Side-chain swaps in a minibinder against a Nocardia MmyB-like regulator

An isoleucine on a target helix stands out at this site, with several binder side chains gathered around it and an arginine-rich surface nearby. The target is a Nocardia protein containing an MmyB-like transcription regulator ligand binding domain, and the binder is a helical, 73-residue minibinder. All structures here are computed, so every effect on binding is a prediction rather than a measurement.

Target sequence: MARASSPRRDSRPTSTTLPSGKILRAYLDPLQTVLDGNEVLHRMMPCLDKADHNGMRWMLTQPPVTRVYGWRGELLDLVRNLRTVLARYRNDPRAQELVRTLRKDIAFRSAWDGTPMQVTYDWPRTTPMRLRIPGTRQPLALNLEINEYGACSEVLVVHGLYSTPAIVC

Starting binder: GSKKLKKFMDAEQKLQNELQEREDITDEEMKAELRAFDKANPDEAWEYYKQSGNEDLRNAKTFEELLDILDSR

Computed backbone of the complex, before any changes:
């Protein structure tokens, strides 16, 4: 029986399928609809199409509920951001329909009803988003940076920096 | 009612947070613990998941069907 030995890797193996040395890049509209994204985005957000390509809808599916560390806190932060965005888009029918759809979820309703109508330009950005990646034992820390794409306020660019799990490094 | 459901949601989140702080727990192990919690609290789990943003869970017709959907995810 001829059996190829497993290739020996460096002492710092990459986690699962995420490419080493790359970043998450996504382009969103202000209502968190994903307009485009790179391979890293799609690996981190599987089944985005079943969420109508919307980040808030995706957060309410089962993978994020069990994979996002501190999921309720992350949901609250996203709800605060959505309320801030809606101060600008309150009369947009797509924004109104999005909220009606999201309110079908009891966790969203609880976060939404418990969040005051406050707008802050310096709303607290959480520490890195911590994600459980299938086949790994440690969370992936994803540092998110969100900016307007050029001079266009209708498109946001998200860059996510990640590293190997902290214990391995 | 609403008070019992809130207590269930808070207890499940506390369990998830505790599991997430354990070293070396796998995704499958965490899901199994959360599922065991749901099975131990079937009335509250039913009420909670019937109000989920997940359409398949909302449309489940029995608790057994709901658990099957959760196990397949």
């Amino acid at each position: 029986m001829a059996r190829a030995s497993s290739p020996r890797r460096d002492s710092r193996p990459t986690s699962t399928t995420l490419p080493s040395g790359k970043i998450l890049r996504a382009y969103l509209d202000p209502l968190q609809t994903v307009l485009d994204g790179n391979e890293v985005l799609h690996r981190m957000m599987p089944c985005l199409d079943k969420a109508d390509h919307n980040g808030m809808r995706w957060m309410l599916t089962q993978p994020p509920v069990t994979r996002v560390y501190g999921w309720r806190g992350e949901l609250l932060d996203l709800v605060r951001n959505l309320r801030t965005v809606l101060a600008r888009y309150r009369n947009d029918p797509r924004a109104q329909e999005l909220v009606r759809t999201l309110r079908k979820d009891i966790a969203f309703r609880s976060a939404w009803d418990g969040t005051p109508m406050q707008v802050t330009y310096d709303w607290p950005r959480t520490t890195p988003m911590r994600l459980r990646i299938p086949g790994t034992r440690q969370p992936l820390a994803l540092n998110l940076e969100i900016n307007e794409y050029g001079a266009c306020s209708e498109v946001l660019v998200v860059h996510g920096l990640y590293s190997t799990p902290a214990i391995v490094c | 009612g609403s008070k019992k459901l809130k207590k269930f949601m808070d207890a499940e989140q506390k369990l998830q947070n505790e599991l997430q702080e354990r070293e070396d727990i796998t995704d499958e192990e965490m899901k199994a613990e959360l599922r065991a919690f749901d099975k131990a609290n079937p009335d509250e789990a039913w009420e909670y998941y019937k109000q989920s943003g997940n359409e398949d869970l909302r449309n489940a017709k029995t608790f057994e069907e709901l658990l099957d959907i959760l196990d397949s995810r």

That isoleucine is target I106, initially covered by binder L5, M9, Y48 and Q51. The binder's first helix also runs past target R72 and hydrogen bonds to the backbone of the target loop spanning V65 to G70. Each trial is compared with the parent, meaning the best design so far.

Trial 1. Predicted effect on affinity, N17Q: detrimental. In the parent, N17 on helix 1 only grazes target G70. Glutamine keeps the amide and adds a methylene, and the variant has no reliable modelled pose. The longer side chain may fit poorly beside the target loop, though so faint a contact explains little. N17 stays.

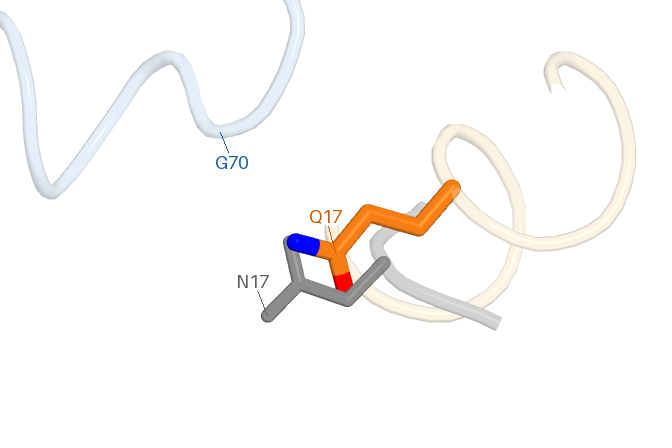
N17Q beside target G70, with the old side chain in gray, the new one in orange and target residues in blue. Only one of the repeated predictions is pictured each time, with dashes for its possible hydrogen bonds; only those that persist from model to model count as bonds in the text.

Trial 2. What Q13D produces, where the target is concerned, is tighter predicted binding. Both residues lie against target R72 from helix 1, while binder M9 loses its packing on that arginine. A carboxylate seems a natural neighbor for arginine, but no salt bridge appears, and the contacts leave the gain unexplained. Q13D is carried forward.

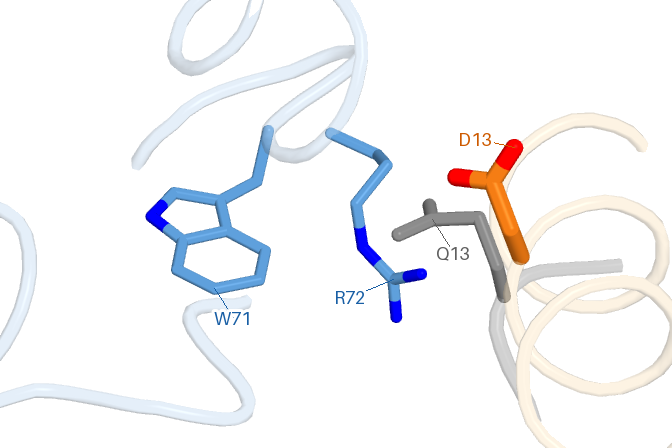
Q13D with target W71 and R72.

Trial 3. Variant G1M is predicted to behave as an improved binder. The N-terminal glycine has no lasting contact with the target, whereas methionine reaches target I106. The benefit could come from that nonpolar contact or simply from replacing a very flexible residue just ahead of helix 1. G1M joins the parent.

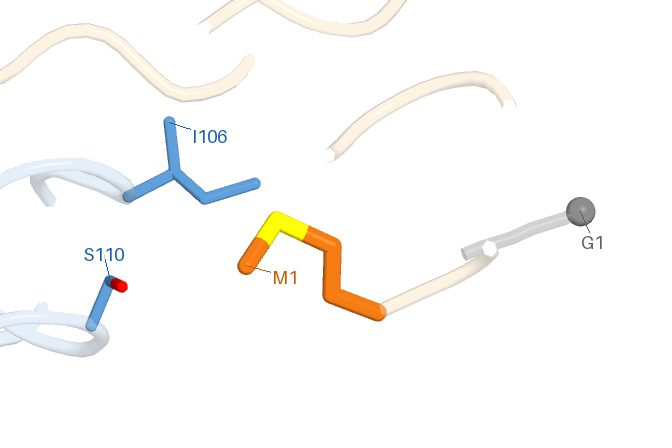
G1M near target I106 and S110, with the old binder laid onto the new pose.

Trial 4. Predicted effect on affinity, M9Q with Y48M: strongly detrimental. Binder M9 rests against target R72, I106 and A107, and its backbone hydrogen bonds to R72. Binder Y48 covers I106 from helix 3. With both replaced, the binder cannot be placed with confidence. Disturbed packing around I106 is a plausible cause, but neither swap can be blamed alone. Both are dropped.

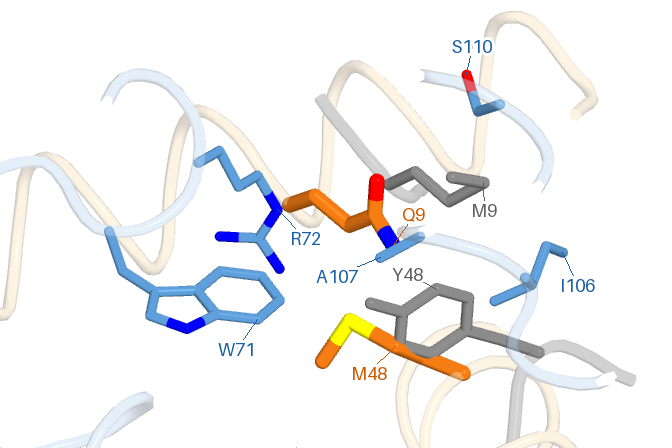
M9Q and Y48M among target W71, R72, I106, A107 and S110.

Trial 5. What L70F and R73Y produce together is tighter computed binding. On helix 5, L70 only brushes target P63, while F70 settles against target P64. The terminal R73 has no steady partner, and Y73 lightly touches target T61, V65 and R67. Binder N54 also gains packing and a hydrogen bond with target T61. Better coverage of this patch may help, as may removing a positive side chain near an arginine-rich surface. Both swaps are kept.

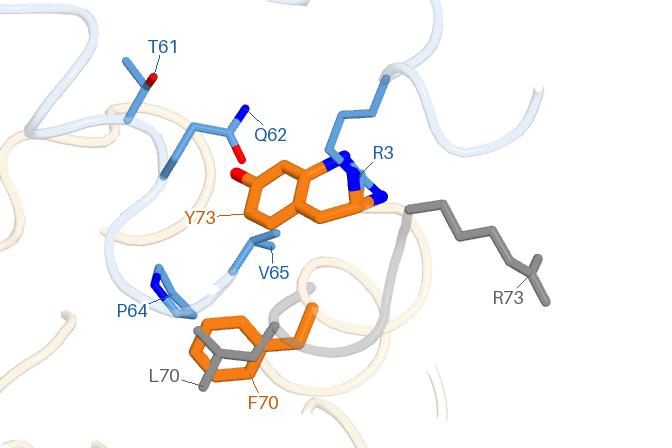
L70F and R73Y with target T61, Q62, P64 and V65.

Trial 6. Variant Y73L is modelled as a binder equivalent to the parent. Leucine exchanges the tyrosine's glancing contacts for packing against target P63, and binder R58 now leans on target K104. The binder's last position apparently needs neither an aromatic ring nor a hydroxyl. The parent keeps Y73.

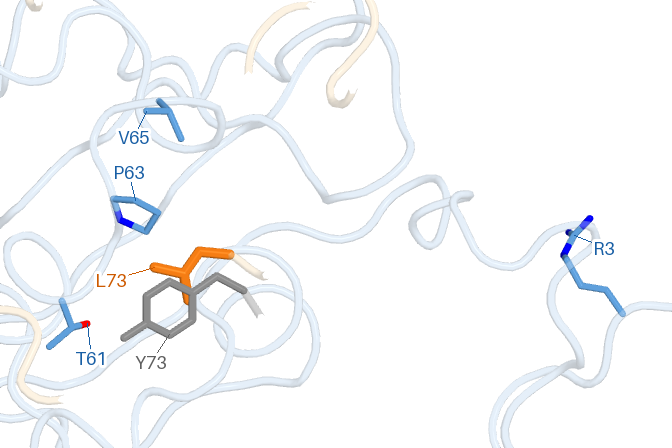
Y73L near target T61, P63 and V65.

Trial 7. Expected effect on affinity, D10M with S52E: strongly detrimental. In the parent, D10 on helix 1 skims target R72, and the loop residue S52 sits just within reach of target L60, K104 and D105. The variant yields no trustworthy pose. Methionine removes a negative charge near R72, while glutamate may crowd the target or repel its D105, and either could be responsible. Neither is kept.

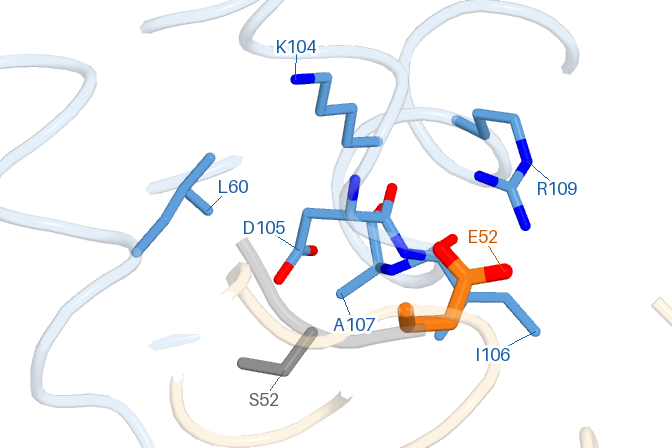
S52E near target L60, K104, D105 and I106, with the variant laid onto the earlier design's pose.

Trial 8. What Q51K produces is weaker predicted binding. At this helix 3 position, lysine preserves both the packing on target I106 and the backbone-to-backbone hydrogen bond with it. What disappears is the glutamine's hydrogen bond to target R109. An amide can accept a hydrogen bond from arginine, whereas lysine's amine cannot and brings a like charge, which probably accounts for the loss. Q51 stays.

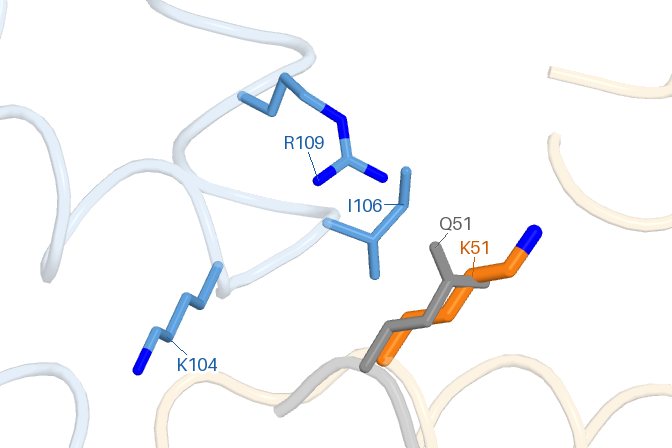
Q51K with target K104, I106 and R109.

Trial 9. Variant D13Y is expected to bind about as well as the parent. Tyrosine still lies along target R72 and extends to target W71. Elsewhere, binder D27 gains a salt bridge to target R67, and binder R58 meets target K104. Negative charge at binder position 13 therefore looks optional, perhaps because broader packing can stand in for it. D13 is retained.

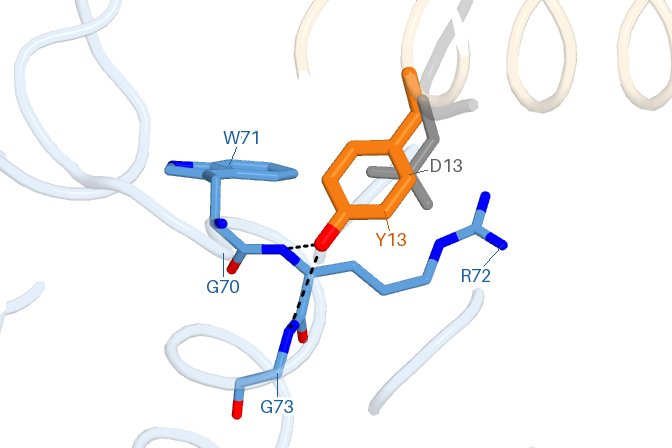
D13Y beside target G70, W71, R72 and G73.

Trial 10. Effect on affinity, Q20H: none expected. From helix 1, Q20 hydrogen bonds to the backbone of target V68 and G70 and rests on target Y69. Histidine keeps the Y69 contact, bonds to the backbone of target R67 instead, and uses its own backbone to engage target R132. Binder N17 and E21 gain contacts with target G70 and Y69 respectively, while binder D27 loses its salt bridge to R132. One polar network seems to replace another, and Q20 stays.

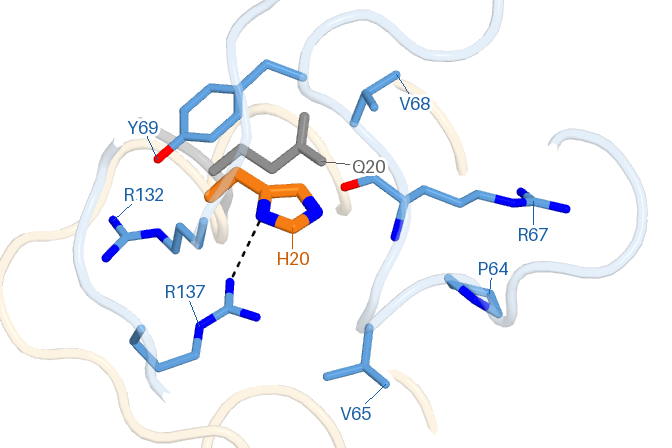
Q20H with target R67, V68, Y69 and R132.

Trial 11. What M9E produces, as modelled, is essentially unaltered binding. Methionine's packing on target I106 and A107 and its backbone bond to target R72 give way to a salt bridge with R72 and a hydrogen bond to target S110. Binder K6 also bonds to S110 but comes close to the like-charged R72. Binder L5 leaves I106, and binder Q20 loses its bond to target V68. The polar gains appear to offset the losses. M9 remains.

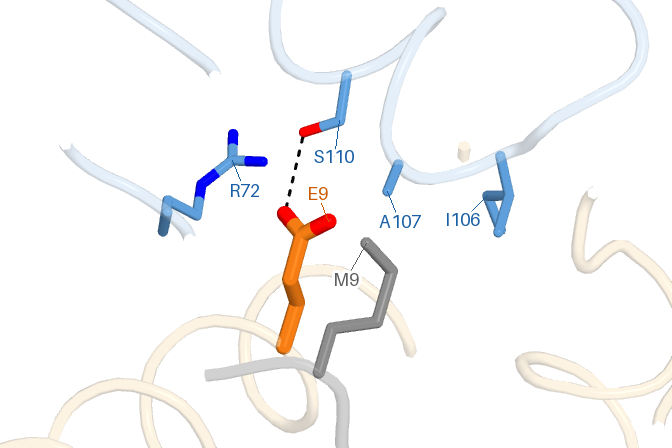
M9E among target R72, I106, A107 and S110.

Trial 12. Variant D38Y behaves as an improved binder in the prediction. The aspartate on helix 2 makes no persistent target contact, and tyrosine only just reaches target P64. Binder M30 additionally packs against target R132. The direct contact is so light that the benefit may be indirect, through how helix 2 sits on the target. D38Y is carried forward.

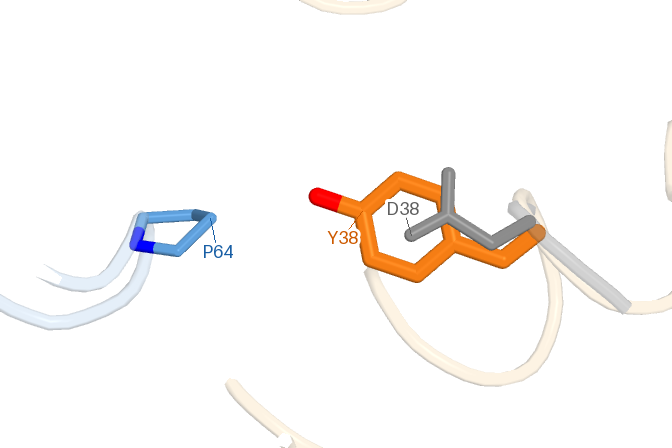
D38Y beside target P64.

Trial 13. Effect on affinity, M1S: none expected. Serine gives up the methionine's contact with target I106 and finds no replacement. This suggests that the earlier gain from G1M owes more to losing glycine than to covering I106, although the parent has changed in between. M1 stays.

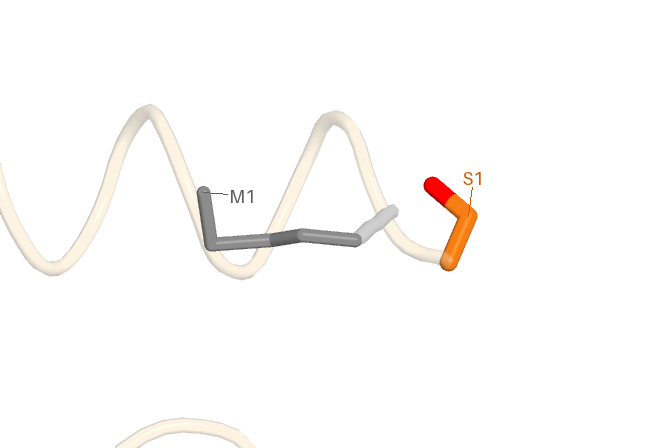
M1S with the old binder laid onto the new pose and no target residue close enough to be drawn.

Trial 14. What M1I and N54W produce together is weaker computed binding. Isoleucine keeps the contact with target I106 and adds target S110. In the loop after helix 3, tryptophan spreads over target T61, Q62 and P63 but lacks the asparagine's hydrogen bond to the T61 backbone. Binder M9 also slips off target A107. These losses may outweigh the added surface, though the two swaps are not tested separately. Both are dropped.

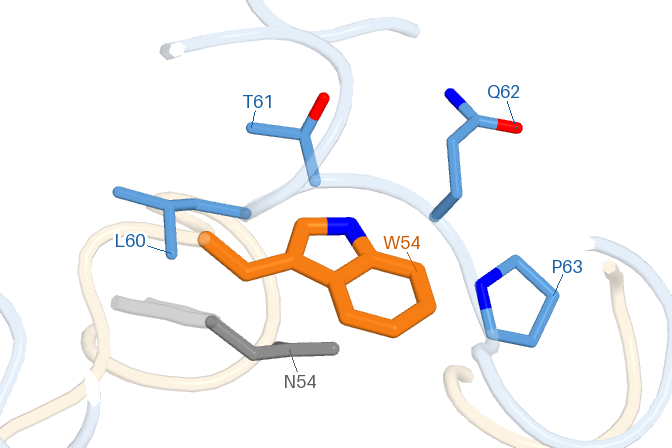
N54W with target L60, T61, Q62 and P63.

Trial 15. Variant F70N is predicted to be a binder on a par with the parent. Asparagine sits against target P64 as phenylalanine does, despite being smaller and polar. The ring thus seems dispensable, which hints that R73Y matters in trial 5 without proving it. F70 is retained.

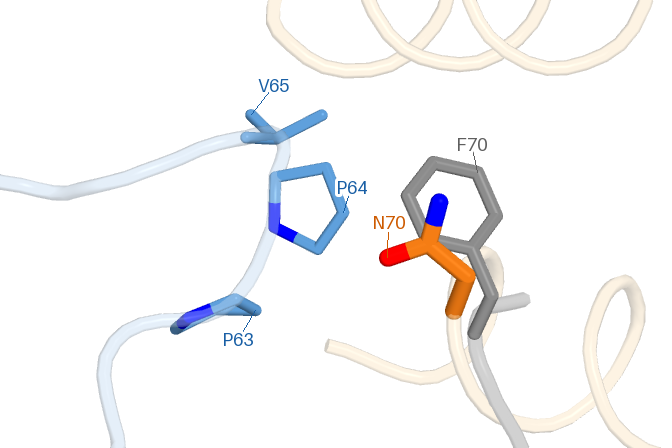
F70N near target P63, P64 and V65.

The best design overall is the one from trial 12, carrying G1M, Q13D, D38Y, L70F and R73Y. It ranks far above the start in predicted binding, and its interface is modelled with confidence.

Final binder: MSKKLKKFMDAEDKLQNELQEREDITDEEMKAELRAFYKANPDEAWEYYKQSGNEDLRNAKTFEELLDIFDSY

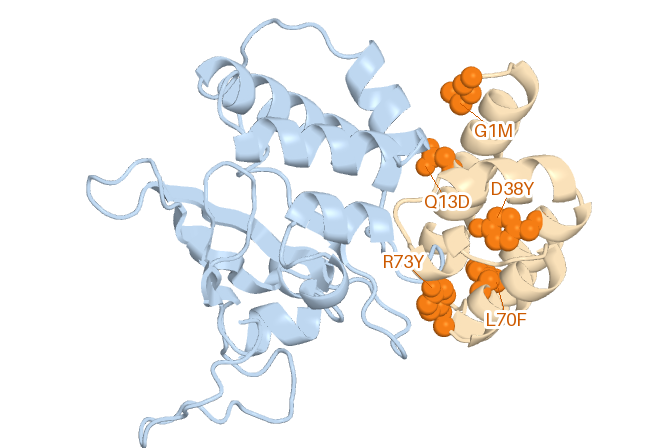
The whole final complex, with the target in pale blue, the binder in pale orange and side chains that differ from the start as orange spheres.

For this target, the predictions favor a binder that surrounds I106 and offers polar partners to the arginines and loop backbone. Binder L5, M9, Y48 and Q51 provide the packing around I106, although position 9 can trade it for polar bonds. Position 51 does better with an amide that can bond to target R109 than with lysine. Binder Q16, Q20 and N54 hydrogen bond to the target backbone, and histidine also serves at 20. In the final model, binder D10, E12, E21 and D27 pair with target R72, R67, R130 and R132 respectively, while binder M30, K31 and L34 cover target V65, though none of these is tested alone.

Elsewhere on the binder, the predictions favor tyrosine over aspartate at 38 and allow some choice: methionine or serine at 1, aspartate or tyrosine at 13, phenylalanine or asparagine at 70, and tyrosine or leucine at 73. They argue against glycine at 1, glutamine at 13 or 17, lysine at 51, and the pairs M9Q with Y48M, D10M with S52E, and M1I with N54W.